The starting design was a nanobody modelled against a DUF3006 domain-containing protein from Eubacteriales.

Target sequence: MDLLIVDRIEENTAVCEDEQGNMQSIPLSQLPAGVKEGDCLVRKEDGYLIDRQLTQRRRQEILDLQNSLWN

Starting nanobody: QVQLQESGGGLVQPGGSLTLSCAASGYTSRNYIVGWFRQAPGKENEGVAAITFLDGTTTYADSVKGRFTISRDNAKDTVYLRMNSLKPEDTAIYYCASIYLRFDLSDRKVYWGQGTQVTVSS

Predicted starting complex, target first:
């Protein structure tokens, strides 16, 4: 199952990074309402869902990295 | 090729303000952290402020909280450090650095800018 990270939201598309580092453009119509930059997406049959647990875990790891810059 | 360009440094009186800019180019992804660091003569390099570019989460060193504000402009791929209430001890070369984030966060690369001088003196 392929994972994507939302890089940016353009007018009608989300530009996302896949696990290989390639950028993919996904129509917003295939994404849940409220999708935003930094969300982790998991592929489903007719589109994508936000993996909220992975999204929160990744954000915490990034925050920890950001806080480690002081030491 | 990722490149960072700092600007906005200069000479200012105590109590004054400056805004530093860090313009990024060469990225294919905006999934990175930008940090400002500074080094004064005879002192250790220290972190000043950081922002996660995508979601805007900010962190600050205790020595600058309440005086400095880090922010971003996603349209320009630029991060700003607004410095208010400057003190002589803020005198340093200020560097921006970016940490490019991958799916595996331990697989990361750090890029540094060239530095911009900030001098606070009467």
């Amino acid at each position: 199952m392929d994972l994507l990270i939302v890089d940016r939201i353009e007018e009608n598309t989300a530009v996302c990074e896949d696990e290989q580092g390639n950028m993919q453009s996904i129509p917003l119509s295939q994404l849940p309402a409220g999708v935003k930059e930094g969300d982790c997406l998991v592929r489903k049959e007719d589109g994508y869902l936000i993996d909220r647990q992975l999204t929160q875990r990744r954000r915490q790891e990034i925050l920890d990295l950001q806080n480690s810059l002081w030491n | 090729q990722v490149q960072l360009q700092e600007s906005g440094g200069g000479l200012v009186q105590p109590g004054g303000s400056l805004t530093l800019s860090c313009a990024a180019s060469g990225y294919t992804s905006r999934n990175y952290i930008v940090g400002w660091f500074r080094q004064a003569p005879g002192k250790e390099n220290e972190g000043v402020a950081a922002i996660t570019f995508l979601d805007g989460t900010t962190t600050y060193a205790d020595s600058v909280k309440g005086r400095f504000t880090i922010s971003r402009d996603n349209a320009k791929d630029t991060v700003y450090l607004r410095m208010n209430s400057l003190k002589p001890e803020d005198t340093a070369i200020y560097y921006c650095a970016s940490i490019y984030l991958r799916f595996d966060l331990s697989d990361r690369k750090v890029y540094w800018g060239q530095g911009t001088q900030v001098t606070v003196s009467s």

Residues are numbered sequentially along each chain, not by an antibody scheme. Every structure and binding outcome here was computed, and none was measured.

The binder sat across two surfaces. Its Ile33, Phe37, Ile99, Leu101, Leu105 and Arg108 lay along a helical stretch of the target bearing Ile62, Leu65 and Leu69, where CDR2 hydrogen-bonded to target Gln66 and the CDR3 backbone to target Arg58. On the target's strands, CDR1 met Asp7, while binder Phe103 covered target Leu3 and Ile5.

The first mutation, T58L, replaced a CDR2 threonine that only grazed target Gln66. With it installed, the binder was predicted to be equivalent, and the starting design remained the incumbent. Leucine made the same marginal contact, suggesting that this side chain contributed little.

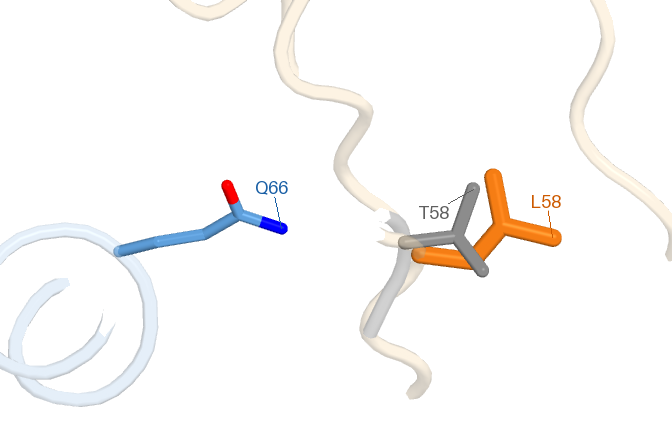
T58L beside target Gln66, with the old side chain in gray, the new one in orange and the target in blue. In every panel, a dashed line is a polar contact in that particular model; only those that persist from model to model count as bonds in the text.

D55L replaced a CDR2 aspartate at the fringe of target Arg59. The target was predicted to be bound better, and this variant became the incumbent. Leucine found no stable partner, but binder Arg30 gained a salt bridge to target Glu37, and binder Ala50 settled against target Trp70. The benefit may have been indirect, perhaps from shedding a negative charge near an acidic surface.

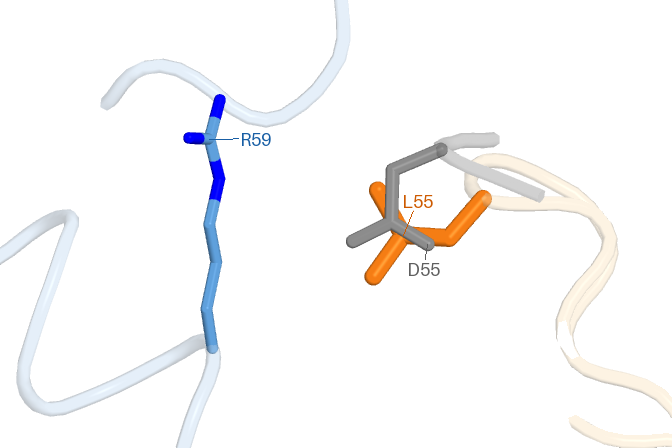
D55L with target Arg59.

I33F enlarged a CDR1 residue nestled against target Ile62, Leu65 and Gln66. Predicted affinity was lost, and isoleucine stayed. The variant could not be placed reliably, so the idea that the ring crowded the helix remained conjecture.

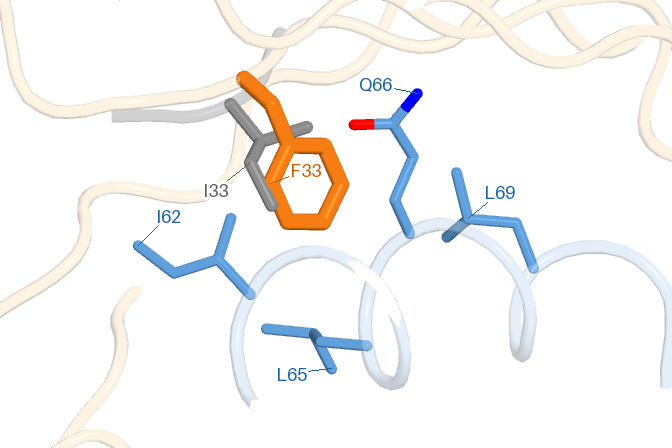
I33F with target Ile62, Leu65, Gln66 and Leu69.

R30Y exchanged the CDR1 arginine that lay against target Asp7 and Arg8 and paired with Glu37. The modelled binder was about as good as the incumbent, which was retained. Tyrosine kept the backbone hydrogen bond to target Asp7, although the salt bridge vanished and binder Ser29 lost its bond to that aspartate. The contacts did not explain why these losses were tolerated.

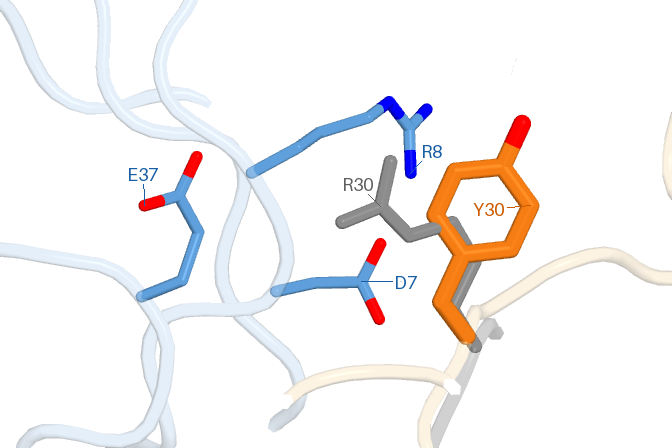
R30Y with target Asp7, Arg8 and Glu37.

F103L trimmed the CDR3 residue covering target Leu3, Leu4, Ile5, Asp18 and Glu19. Following this mutation, the target was expected to be bound better, and F103L joined D55L in the incumbent. Leucine kept the hydrophobic contacts and the backbone bond to target Arg58 while withdrawing from the acidic pair. Binder Arg30 gained a salt bridge to target Asp7, though binder Ser29, Ala50 and Thr52 lost contacts. A smaller aliphatic group probably fitted the nonpolar patch more comfortably.

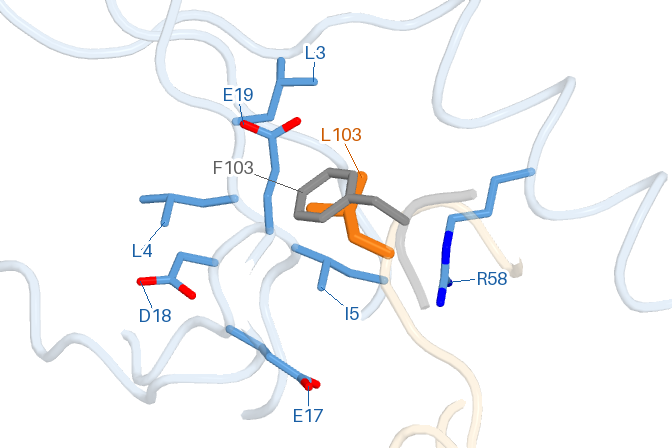
F103L with target Leu3, Leu4, Ile5, Asp18, Glu19 and Arg58.

L105P altered a CDR3 leucine resting on target Arg58, Glu61 and Ile62. Computed affinity fell, and the mutation was dropped. Proline made no lasting contact, and binder Arg30 lost its salt bridges. Lost packing and proline's restricted backbone could both have contributed.

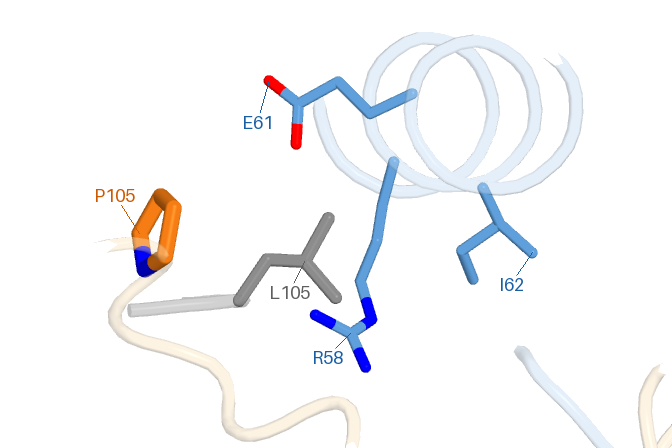
L105P with target Arg58, Glu61 and Ile62.

L103E put a carboxylate where leucine touched target Leu3, Leu4 and Ile5. The result was predicted to be an inferior binder, so leucine remained. Glutamate still reached target Leu3 but gave up Leu4 and Ile5 and lay close to Glu19. It likely traded hydrophobic burial for charge repulsion.

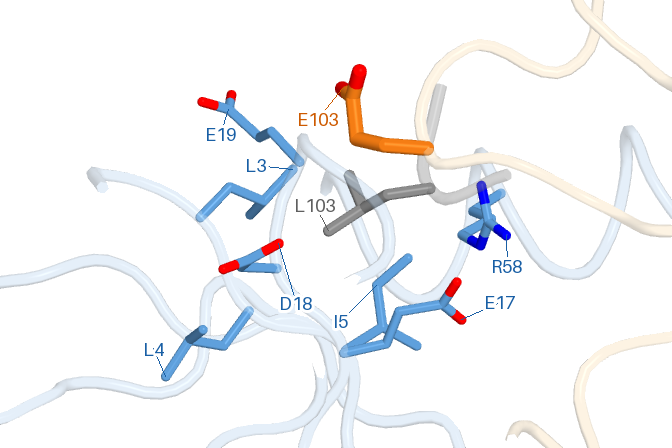
L103E with target Leu3, Leu4, Ile5 and Glu19.

S29D changed a CDR1 serine that by then hydrogen-bonded to target Glu17 and touched Met23. The target was predicted to be bound far worse than by the incumbent, which stood. Aspartate kept the methionine contact but sat near target Asp7 and Glu17, and binder backbone bonds to target Gln66 and Arg58 disappeared. Repulsion at the strands plausibly unsettled the wider interface.

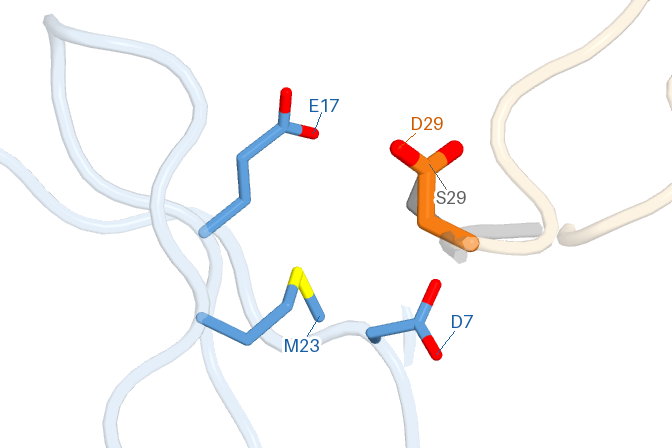
S29D with target Asp7, Glu17 and Met23.

R102L replaced a CDR3 arginine whose only steady contact in the incumbent was a backbone hydrogen bond to target Arg58. Modelled affinity declined, and arginine was kept. The bond survived and some packing was added elsewhere, so the contacts offered no clear cause. Longer-range attraction to the target's nearby acidic residues may have been lost.

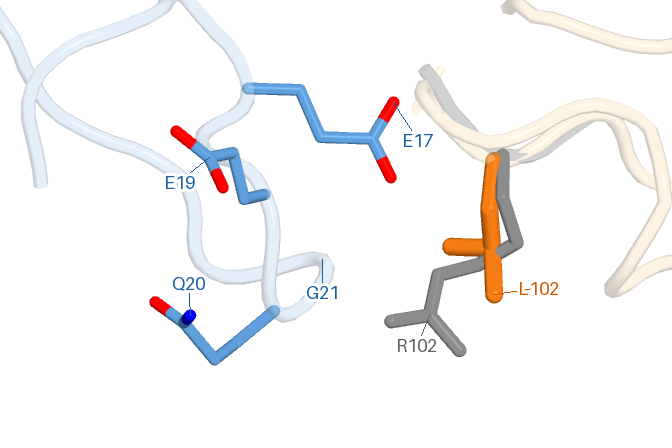
R102L with target Glu17, Glu19, Gln20 and Gly21.

R30S shortened the arginine that now formed salt bridges with both target Asp7 and Glu37. With serine installed, the binder was predicted to be poorer and was set aside. Serine hydrogen-bonded to target Asp7 but made neither salt bridge, and was probably too small to replace the arginine's packing.

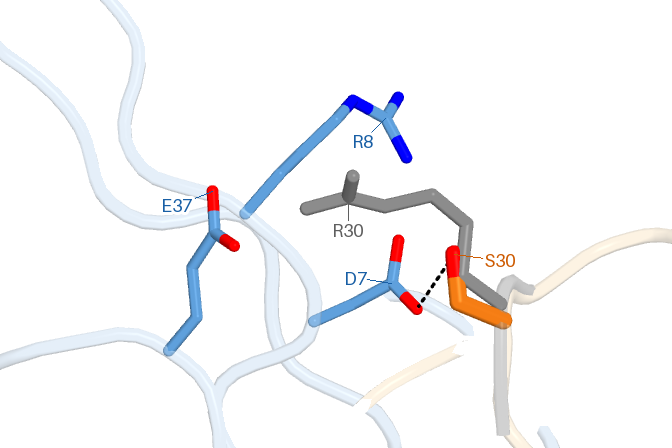
R30S with target Asp7, Arg8 and Glu37.

R30I put a branched hydrocarbon in place of the same bridge between target Asp7 and Glu37. Binding was computed to be weaker, leaving the incumbent unchanged. Isoleucine touched both acids without offering them a polar side chain, and binder Ser29 lost its hold on target Glu17 and Met23. Since tyrosine had been tolerated in an earlier background, the position may have favored a long side chain with a polar end rather than charge alone.

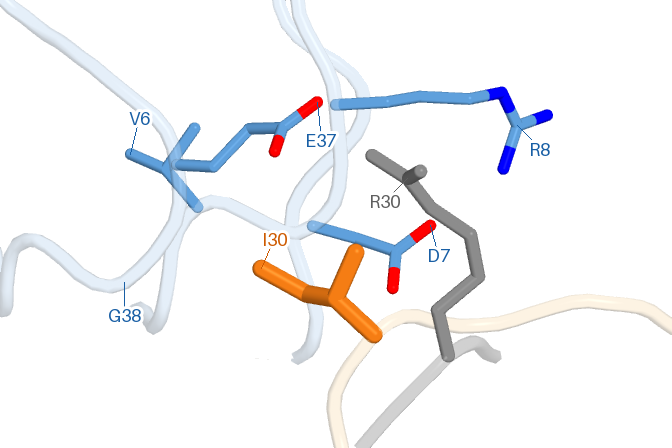
R30I with target Val6, Asp7, Arg8, Glu37 and Gly38.

N31D added a charge to a CDR1 residue that touched target Ile5 and hydrogen-bonded to Glu17. Predicted affinity was lost, and asparagine stayed. Aspartate gained a salt bridge to target Arg58 but faced Glu17, while binder Arg30 lost its own salt bridges. The new ion pair apparently could not offset those costs.

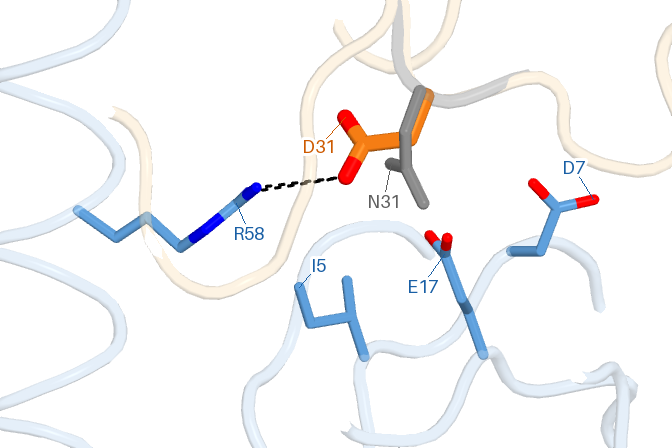
N31D with target Ile5, Asp7, Glu17 and Arg58.

T52Y enlarged a CDR2 threonine that scarcely reached target Ile62 and Gln66. The binder was predicted to be far superior and became the incumbent, retaining D55L/F103L. Tyrosine lay against target Ile62 and hydrogen-bonded to Arg58. That arginine also gained a bond to binder Asn31 while losing one to the backbone of binder Leu101. The ring likely filled underused space and carried its hydroxyl within reach of a polar partner.

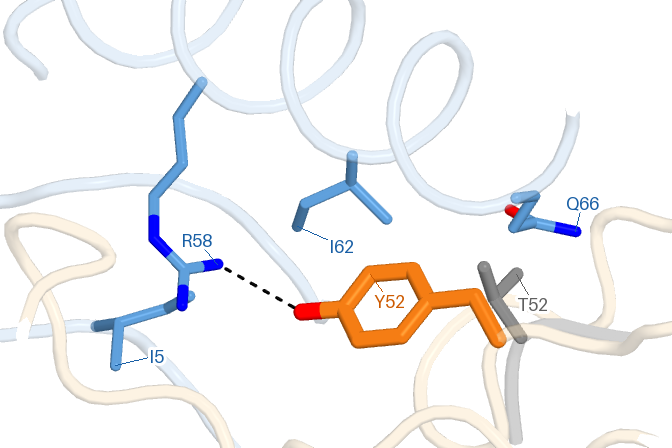
T52Y with target Ile5, Arg58, Ile62 and Gln66.

Y52S kept a hydroxyl but removed the ring spanning target Ile62 and Arg58. The target was expected to be bound worse, and tyrosine was retained. Serine only brushed target Ile62 and Gln66, much as threonine had, supporting the inference that reach and bulk mattered here.

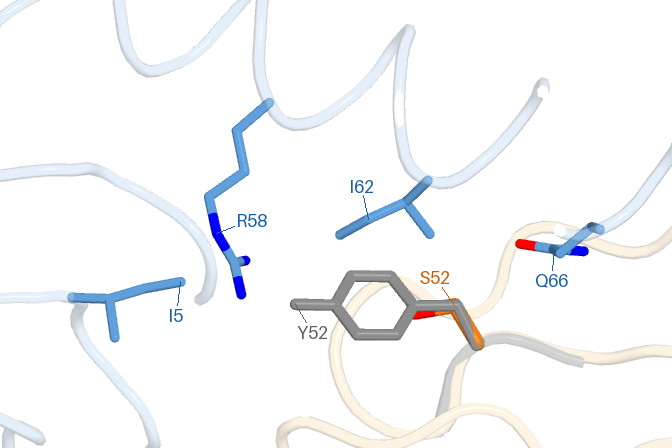
Y52S with target Ile5, Arg58, Ile62 and Gln66.

Y100Q replaced a CDR3 tyrosine that leaned on target Glu17 and hydrogen-bonded to it. Computed affinity was essentially neither gained nor lost, and the incumbent stood. Glutamine had no persistent contact, and binder Asn31 and Tyr52 lost their bonds to target Arg58, while binder Arg102 picked up target Gly21. Those hydrogen bonds thus seemed dispensable, hinting that Tyr52 helped largely through packing.

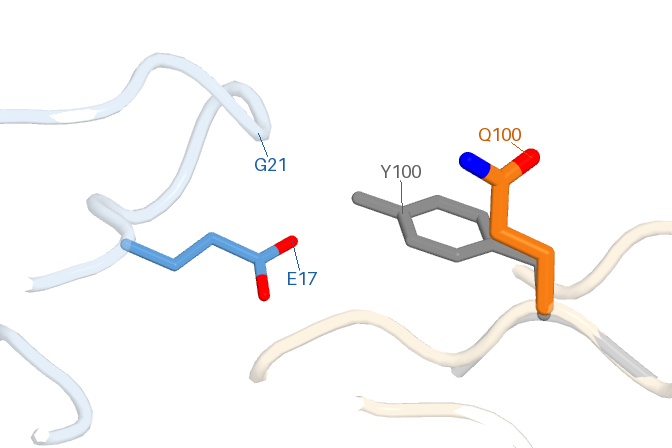
Y100Q with target Glu17 and Gly21.

L55Y changed the CDR2 leucine that had come to rest on target Arg59. The variant was modelled as an inferior binder and was not kept. Tyrosine preserved that contact and bonded to the backbone of target Gly38, but binder Leu54 shifted off target Glu37 and binder Arg30 lost its salt bridge to target Asp7. The ring may have disturbed more than it added.

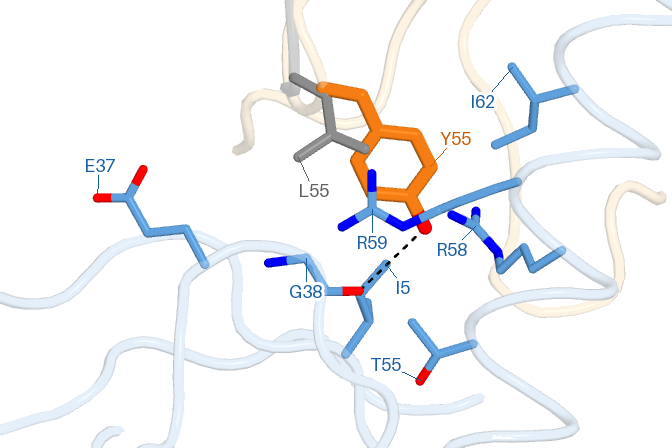
L55Y with target Ile5, Glu37, Gly38 and Arg59.

The best design overall was D55L/F103L/T52Y, which had a confidently modelled interface and was predicted to bind far better than the start.

Final nanobody: QVQLQESGGGLVQPGGSLTLSCAASGYTSRNYIVGWFRQAPGKENEGVAAIYFLLGTTTYADSVKGRFTISRDNAKDTVYLRMNSLKPEDTAIYYCASIYLRLDLSDRKVYWGQGTQVTVSS

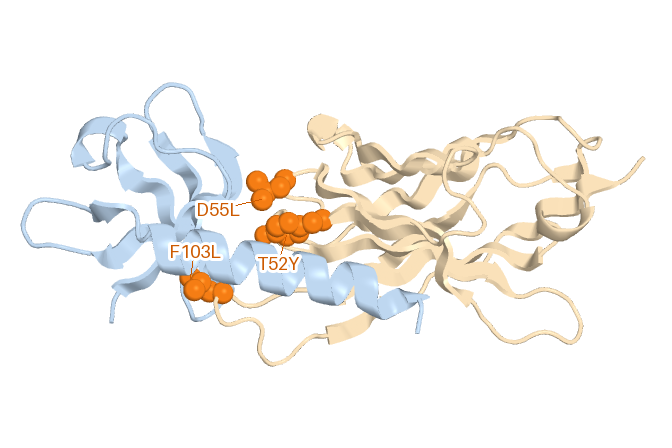
The final complex, with the target in pale blue, the binder in pale orange and the mutated side chains as orange spheres.

Taken together, the predictions favored close packing along the target's helical face: tyrosine at binder position 52 and leucine at 105 against target Arg58 and Ile62, with binder Ile33 alongside. The binder's hydrogen bonds from Ala50, Thr57 and Thr59 to target Gln66, and its Phe37 contact with target Leu69, were present at both start and finish but were never tested directly. On the strands, the predictions favored leucine at binder position 103 over target Leu3, Leu4 and Ile5. Around target Asp7, Glu17 and Glu37, they favored neutral polar residues at binder positions 29 and 31, a long polar-tipped residue such as arginine at 30, and arginine at 102. Leucine was the best residue tried at binder position 55, while 58 and 100 each tolerated their one substitution. The predictions argued against acidic side chains at binder positions 29, 31 and 103, serine or isoleucine at 30, proline at 105, short side chains at 52, and added aromatic bulk at 33 or 55.